Designing a minibinder against alpha-galactosidase A

A tryptophan in a surface loop is the most distinctive residue of this site on the target, alpha-galactosidase A. It follows a short, largely hydrophobic strand, and nearby lie an arginine-rich strand and a glycine-rich loop. The binder is an 84-residue miniprotein that meets the site mainly through its own strands.

Target sequence: MSSTHNSNVELLAVLVDWDDEEEGEYRFLVDGKHVKYVTVDPGVIPKDFQTFGPILIPLLPPFPPGEWNEGHVSKDPVSRNPVFSSYSHSDLPGISNTWHRMRIDHLEFKELRRLRQNIYVVTHPLFDQALFIKLAQFPWKIPFFEAETTAYEWIVNQGVGPKFIAHLTEAGRVIGFVLEYIEGARSADVGDLVACQDSLAQLHSLGIKHGDINKYNFLIRDGKAVLVDFESAQKCSEKKELEAEYEQIGQSLSDPSRRGGGNYLEDH

Starting binder: MKKVRIVPAFDPNGPLFELEIVSENGKSESFVFYASDFEDVDPSPDSSLVVESIEGNKIILKQIKADGKVKYFLIVLNKEISSL

Backbone model:
């Protein structure tokens, strides 16, 4: 049966069990306005299309109307057709450390491009320049973004990382943040050692350990390195730990793995 | 057992795919695969891209275009997936 329902639904994010033995997790935008989180039992969506919105969305049952934000899809035991077996409104988690005065809802932005699964270059009517947003696409990711949001408070106005512009919200809950976009930047390589060392030393002078040193976390622009990805950052007064991190830079810049941006080798 | 996300993206080095693997304990790791590192990879979001299989340190991706044409890609990691 051809389906024309759910034309008002857009796929925002997906996390699936690759062998289709456990439920998939989906983040949808409904009516351009309401974010809904849906779990889907194995066997409902063919494995080949579990990440492809144009096919999977029409295969789901009609989305119930109303203000629910969490739902589950299973096959009805009698008809074997997909149904929403539950849907409700839940108080979804948000980032609690709202230290910055400005908040901007995620729907106020126009997407220019996706840099990573949860990282976008965007525009907003109040800003002349493009912006960078990073967000938790699923509620269980909020603790990681809580830590990173707090780390940006520690480095505010120090010139170590991108400028923090605003908290990012979804239906009033803080789910991430808005940063200046470092236009024209590239990832660091071995030739950028001194710039990366200078930037990390500045962070360490503030008593902060980055916690995840790799070449993708140094953005190079105009010969200077801007540190990013403070998810693992911690306050640290232990000189030996900071020195150990500083010593990692050289190896990290020459590391052929794509950790953080990719762990890809032996392509030839 | 393991959940995955894979999406097309575009950074200053060009079009890419990002694969995130999330273990049962909630830990995750992400991998980036630039289209320029492969022959005949279509980074377009207009096709289905899924993990076909994971075995040891090898991942097979399956891409299906709207017309039904299928391409397979082999990714070999530096370490086994079970250790991630």
């Amino acid at each position: 049966m051809s389906s024309t329902h759910n034309s008002n639904v857009e796929l925002l994010a997906v996390l699936v069990d690759w062998d289709d033995e456990e439920e998939g997790e989906y983040r949808f935008l409904v009516d351009g306005k309401h974010v809904k989180y849906v779990t889907v039992d194995p066997g409902v969506i063919p494995k080949d299309f579990q990440t492809f919105g144009p096919i999977l969305i029409p295969l789901l049952p009609p989305f119930p109307p109303g203000e629910w934000n969490e739902g589950h899809v299973s096959k009805d035991p009698v008809s074997r057709n997909p149904v929403f077996s539950s849907y409700s409104h839940s108080d979804l988690p948000g980032i609690s450390n709202t230290w910055h005065r400005m908040r901007i809802d995620h729907l106020e932005f126009k997407e220019l491009r996706r840099l990573r699964q949860n990282i976008y270059v965007v525009t907003h009517p109040l800003f002349d320049q493009a912006l960078f947003i990073k967000l938790a696409q699923f509620p269980w990711k909020i603790p990681f973004f809580e830590a990173e949001t707090t780390a940006y408070e520690w480095i505010v106005n120090q010139g170590v990382g991108p400028k923090f512009i605003a908290h990012l919200t979804e239906a009033g809950r803080v789910i991430g943040f808005v940063l200046e976009y470092i236009e024209g930047a590239r990832s660091a390589d071995v030739g950028d050692l001194v710039a990366c060392q200078d930037s990390l030393a500045q962070l360490h002078s503030l008593g902060i350990k980055h916690g995840d040193i790799n070449k993708y976390n140094f953005l190079i622009r105009d010969g200077k390195a801007v540190l990013v990805d403070f998810e693992s950052a911690q306050k640290c007064s232990e000189k030996k730990e900071l020195e150990a991190e500083y010593e990692q830079i050289g190896q990290s810049l020459s590391d052929p793995s794509r950790r953080g941006g990719g762990n890809y080798l032996e392509d030839h | 057992m393991k959940k995955v996300r894979i999406v097309p993206a575009f950074d200053p080095n060009g079009p890419l795919f990002e694969l995130e693997i999330v273990s049962e304990n909630g830990k995750s790791e992400s991998f980036v695969f630039y289209a320029s590192d492969f022959e005949d990879v279509d980074p377009s979001p207009d096709s289905s891209l899924v993990v076909e299989s994971i075995e040891g340190n090898k991942i097979i991706l399956k891409q299906i275009k709207a017309d039904g044409k299928v391409k397979y890609f082999l990714i070999v990691l530096n370490k086994e997936i079970s250790s991630l």

All structures and effects on binding described here are computed predictions, not laboratory measurements. Each step makes one or two replacements in the running best, which is initially the starting binder.

Step 1. E20T replaces a binder glutamate that forms a salt bridge with target K141. Predicted consequence: preserved binding, so the running best stands. T20 hydrogen-bonds to target Q117, and binder S28 to K141. Binder R5 loses its contact with target L15 and its hydrogen bond to Q117, and its positive charge now lies near target R114 instead of K141. These gains and losses may roughly cancel.

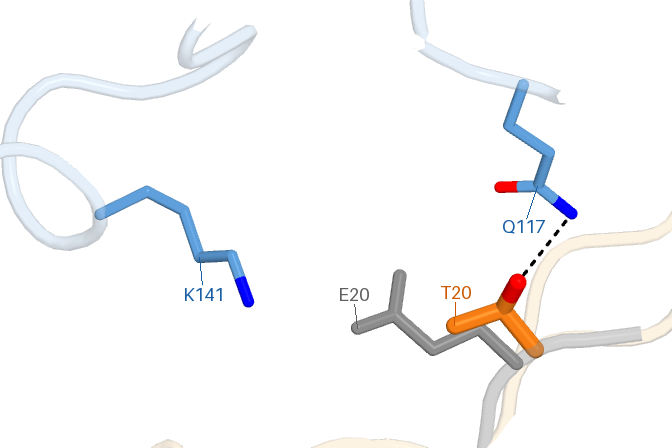
E20T beside target Q117 and K141, with the old side chain gray, the new one orange and target residues blue. Here and below, any dashes link polar atoms that lie close in one sampled model; the text counts only contacts that most of the models share.

Step 2. E29L and S30P change a binder glutamate paired with target R259 and a serine that grazes target G260. The thing to know about this pair is that it is predicted to leave the interaction alone, and it is not kept. L29 has no lasting target contact, and P30 still only grazes G260. The salt bridge appears dispensable, perhaps because water competes for these charges.

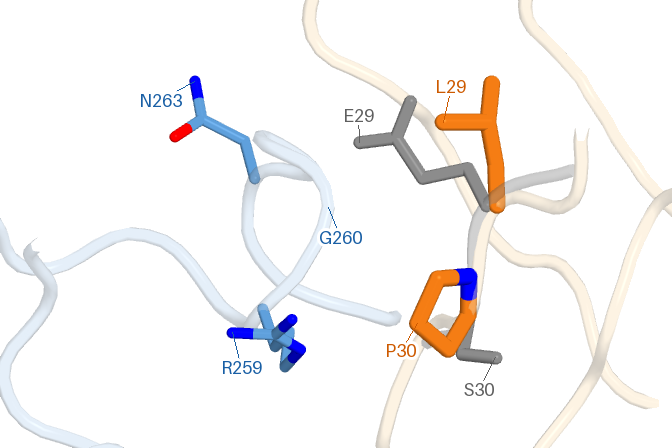
E29L and S30P near target R259, G260 and N263.

Step 3. L77M alters a binder loop leucine that brushes target N263. What this variant does to modelled binding, relative to the running best, is essentially nothing, and L77 stays. The flexible methionine rests against target G262, while binder F31, E39 and L74 gain contacts with target G261, D267 and H268, respectively. This probably mobile end of the target may offer little reward for extra contact.

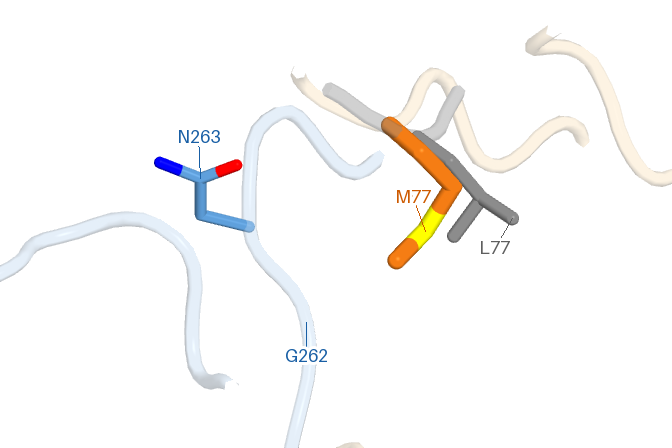
L77M near target G262 and N263.

Step 4. S53L enlarges a binder serine at the edge of target W18. Expected consequence: unchanged binding, and the serine stays. L53 does lie against the tryptophan, a natural partner for leucine. Binder V4, V51 and I54 already contact that residue, which may leave little to gain.

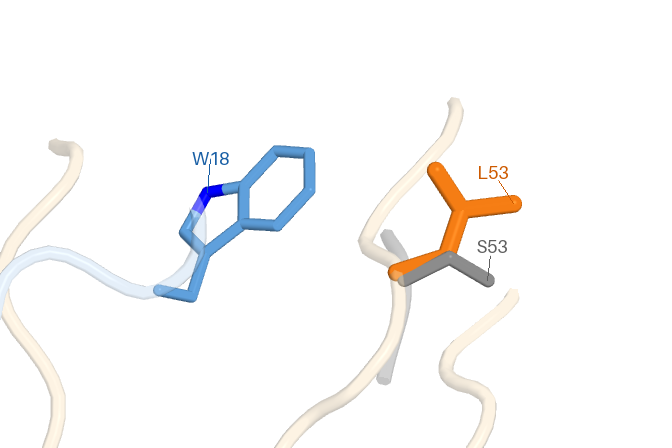
S53L beside target W18.

Step 5. S47N replaces a binder loop serine in faint contact with target F52. The replacement is predicted to leave the interaction as it is, and is set aside. N47 touches F52 just as faintly, so one small polar side chain seems to serve as well as the other.

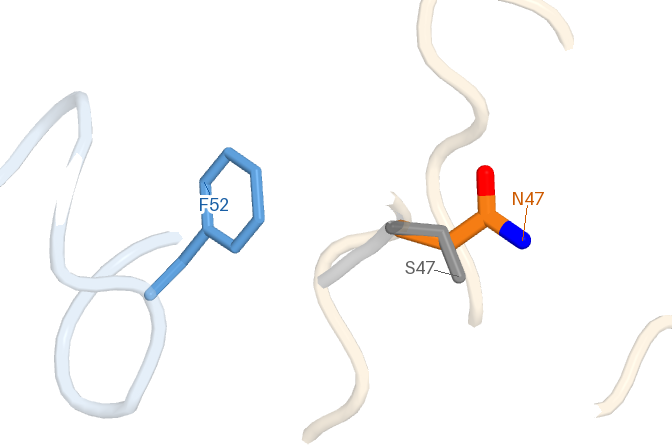
S47N near target F52.

Step 6. E29Y puts an aromatic ring in place of the binder glutamate paired with target R259. Relative to the running best, it does essentially nothing to computed binding, and E29 stays. Y29 finds no stable partner, although binder S28 gains a hydrogen bond to target K141. As in step 2, the salt bridge seems to matter little.

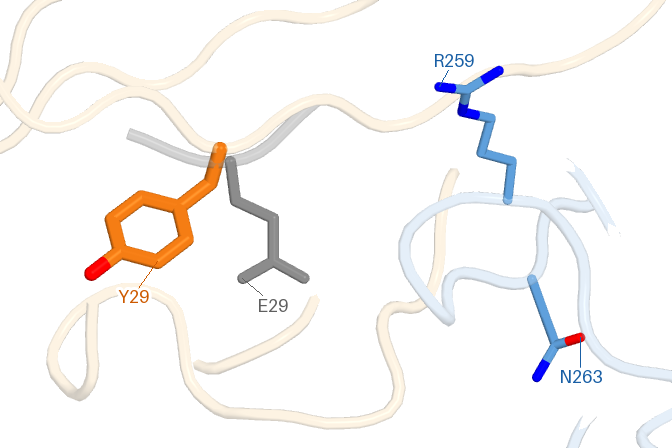
E29Y near target R259 and N263.

Step 7. L49H changes a binder leucine whose backbone hydrogen-bonds to target T51. Predicted consequence: preserved binding, with no change to the running best. H49 keeps the bond, while binder V50 loses contact with T51. A bond made by the main chain can plausibly survive a change of side chain.

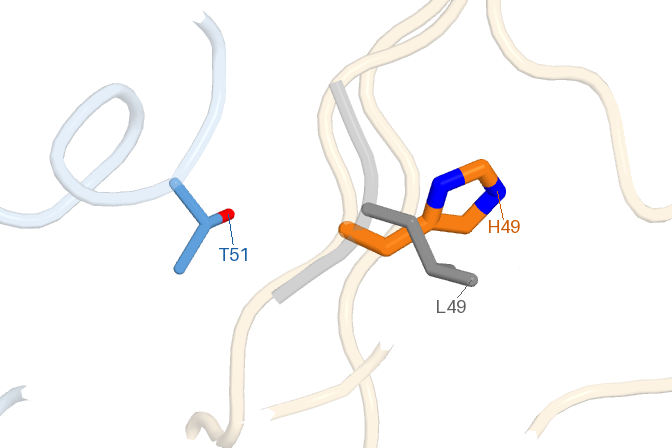
L49H beside target T51.

Step 8. K2N replaces a binder lysine that skims target V16, D17 and W18. It is expected to leave the interaction undisturbed, and is not carried forward. N2 still skims D17 and W18. The lysine has no salt bridge to lose, which may explain the tolerance.

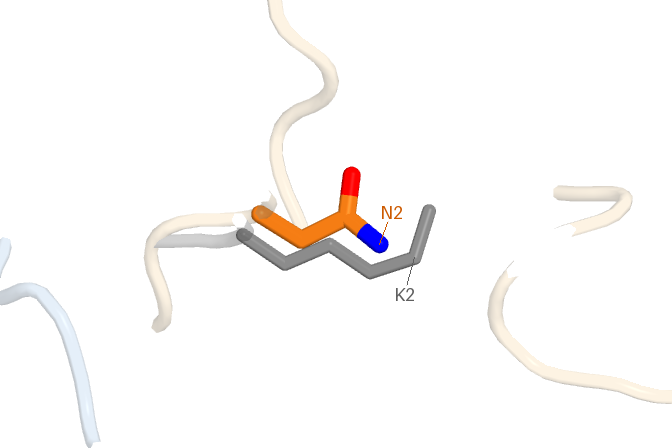
K2N, with no target residue close enough to be drawn.

Step 9. F10H changes a binder phenylalanine that shares a backbone hydrogen bond with target R114. The modelled effect on binding is essentially nil, and F10 stays. H10 retains the bond and also leans on target R113. The main-chain pairing probably matters more than the identity of the ring.

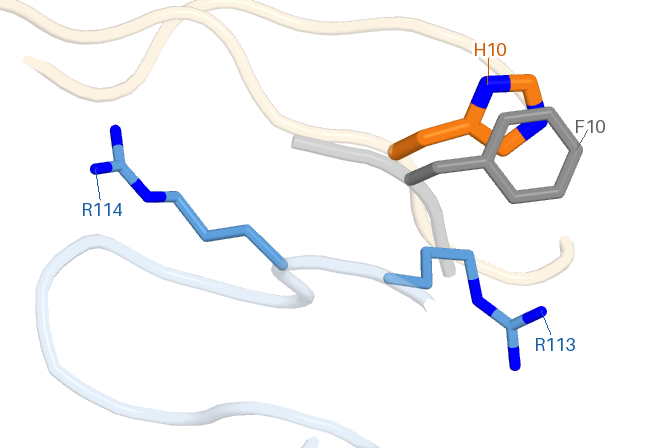
F10H beside target R113 and R114.

Step 10. V7T and L16A replace a binder valine lying against target R114 and Q117, and a leucine that grazes target L115 and R116. Predicted consequence: weakened binding, so both are discarded. T7 keeps contact only with Q117, and A16 has no lasting contact. Binder A9 leaves R114, and binder R5 loses its hydrogen bonds to target Q117 and Q137, although binder N13 gains one to target S187. A more polar residue at 7 and a smaller one at 16 may loosen the fit, but their effects cannot be separated.

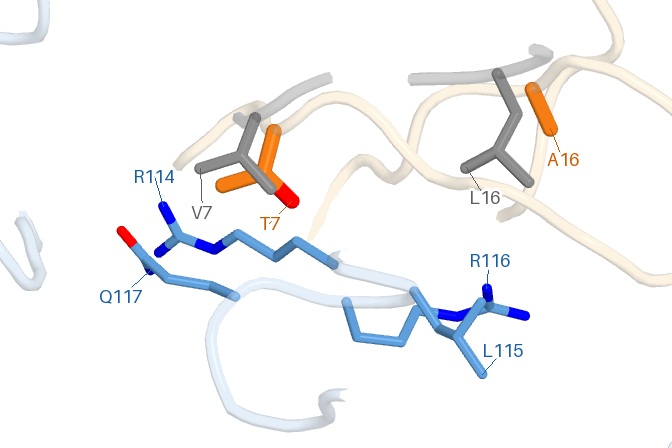
V7T and L16A near target R114, L115, R116 and Q117.

Step 11. L19Y enlarges a binder leucine in slight contact with target Q117. The thing to know about L19Y is that it is predicted to weaken the interaction, and it is dropped. Y19 brushes target N263 instead, and binder F31 settles against target G260. These contacts do not explain the decline; the bulkier ring may fit poorly within the binder.

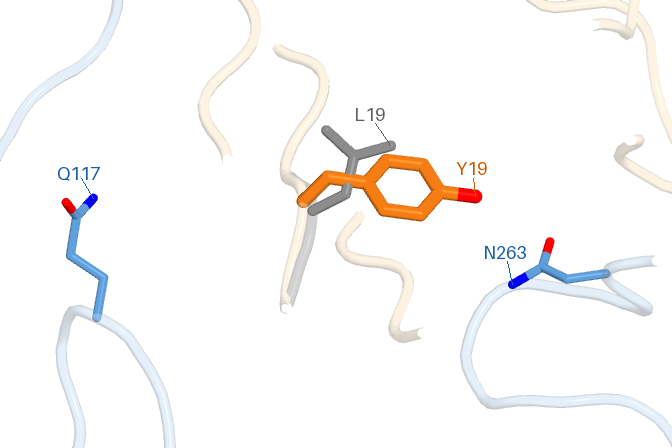
L19Y near target Q117 and N263.

Step 12. M1G removes the binder's first side chain, which grazes target D17 and E22. What this does to predicted binding is improve it, and the variant becomes the running best. The G1 backbone hydrogen-bonds to target D17 and D19, and binder K2 gains a backbone bond with target W18. Glycine's small size and flexibility probably let the chain end approach the acidic loop and extend the strand pairing.

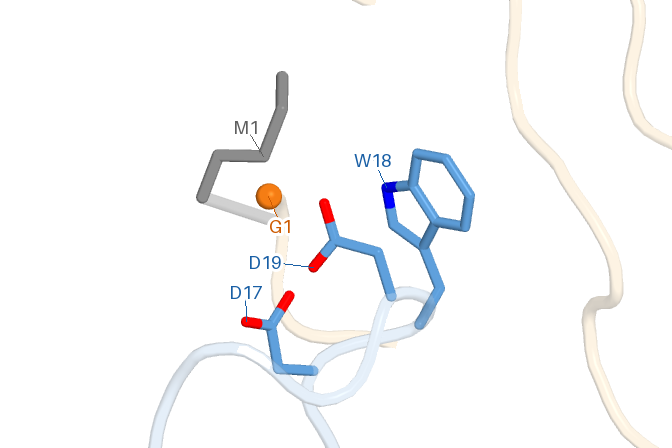
M1G beside target D17, W18 and D19.

Step 13. F10M and K79S replace the binder phenylalanine backbone-bonded to target R114 and a lysine with no lasting target contact in the running best. Computed consequence: preserved binding, and neither is kept. M10 holds the bond to R114, although binder P8 loses its own, and S79 remains away from the target. Position 10 apparently does not require a ring.

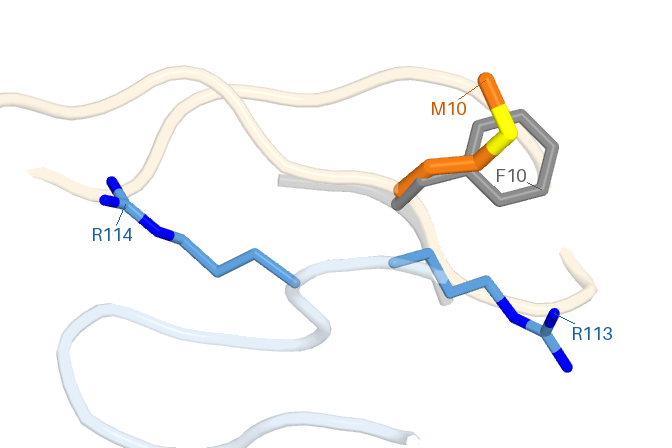
F10M beside target R113 and R114.

Step 14. K3E and S30Y come together. Binder K3 lies against target L15 and V16, hydrogen-bonds to the backbone of target E23 and forms a salt bridge with target E25; binder S30 grazes target G260. The pair is predicted to weaken the interaction and is discarded. E3 has no stable contact, and the backbone bonds from binder G1 and K2 disappear, while Y30 reaches target R116. Reversing the charge beside an acidic loop is the likelier cause, though neither replacement is tested alone.

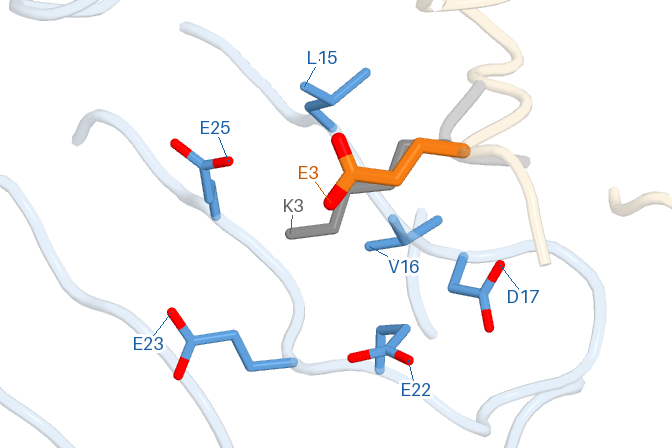
K3E near target L15, V16, D17, E22, E23 and E25.

Step 15. E18D and E29P change two binder glutamates. E18 lies against target R116 and Q117 and hydrogen-bonds with Q117, whereas E29 has no lasting contact in the running best. The variant reduces modelled binding sharply and is dropped. The binder shifts position: D18 retains only the R116 contact, and P29 has none. Binder P8 and A9 lose hold of target R114, and binder G1 of target D17, although binder D11 meets target R113. Aspartate may be too short to bond with Q117, or proline may distort its strand; either could be responsible.

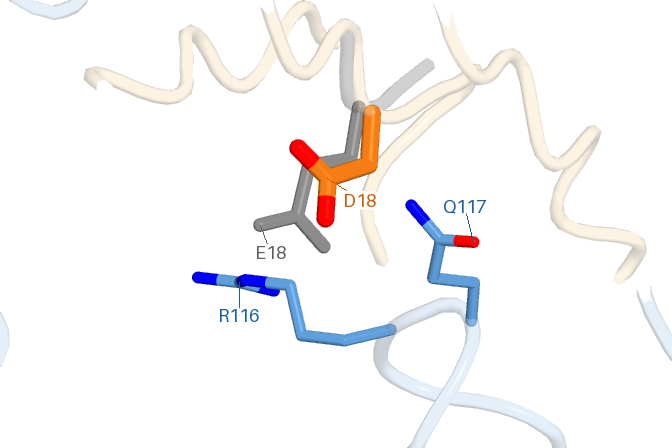
E18D beside target R116 and Q117.

Step 16. F10E places a negative charge at the binder position backbone-bonded to target R114. Predicted consequence: greatly weakened binding, so F10 stays. The bond is gone, and E10 lies near the like charge of target E111. Binder A9 loses contact with R114, and binder D11 its salt bridge with target R116. Since histidine and methionine both keep the backbone bond, repulsion of the acidic side chain is a plausible cause.

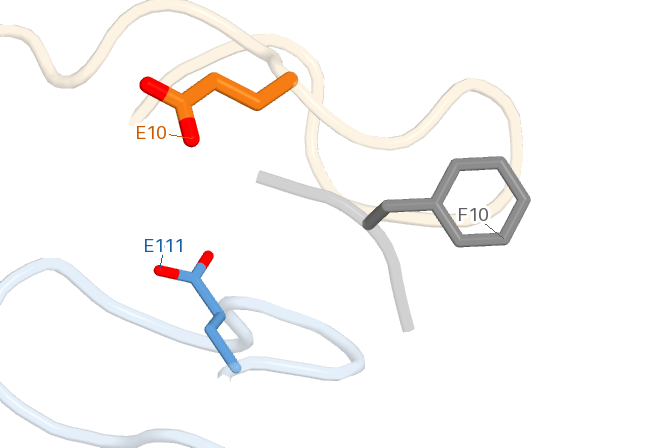
F10E near target E111, with the old binder laid onto the new pose.

Step 17. G26R and I54M replace a binder glycine that grazes target W140 and F144, and an isoleucine resting on target W18. The pair is predicted to strengthen the interaction and becomes the running best. R26 forms a salt bridge with target E25 and lies against W140, while M54 keeps the W18 contact. Arginine can supply both a charge for the acid and a long, flat surface for the ring. This suggests it drives the gain, but no variant isolates it.

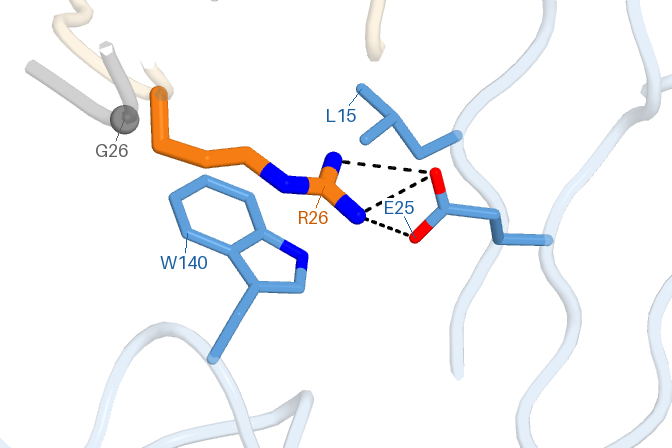
G26R near target L15, E25 and W140.

The best design overall carries M1G, G26R and I54M. It is predicted to bind better than the starting binder, and its interface is modelled with confidence.

Final binder: GKKVRIVPAFDPNGPLFELEIVSENRKSESFVFYASDFEDVDPSPDSSLVVESMEGNKIILKQIKADGKVKYFLIVLNKEISSL

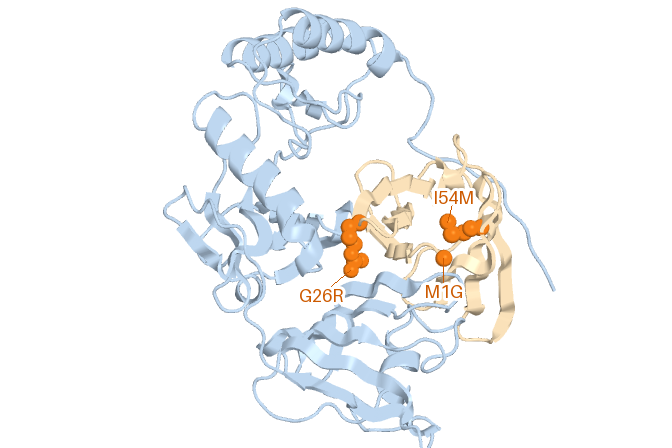
The whole final complex, with the target pale blue, the binder pale orange and the side chains that differ from the start as orange spheres.

The predictions favor a binder that pairs its backbone with two stretches of the target: V16 to D19, through binder positions 1, 2 and 4, and R114, through position 10. Glycine suits position 1, and an uncharged residue such as phenylalanine, histidine or methionine suits position 10. Hydrophobic side chains at binder positions 4, 51 and 54 cover target W18. On evidence from paired replacements, the predictions also favor positive side chains at 3 and 26 facing target E25, and keeping binder V7, L16 and E18 along target R114 to Q117.

They disfavor glutamate at binder position 10 and tyrosine at 19 and, less certainly, an acid at 3, a shorter side chain at 18 or proline at 29. Individual salt bridges to target K141 and R259 appear replaceable, and extra contact with the glycine-rich loop brings no predicted gain by itself.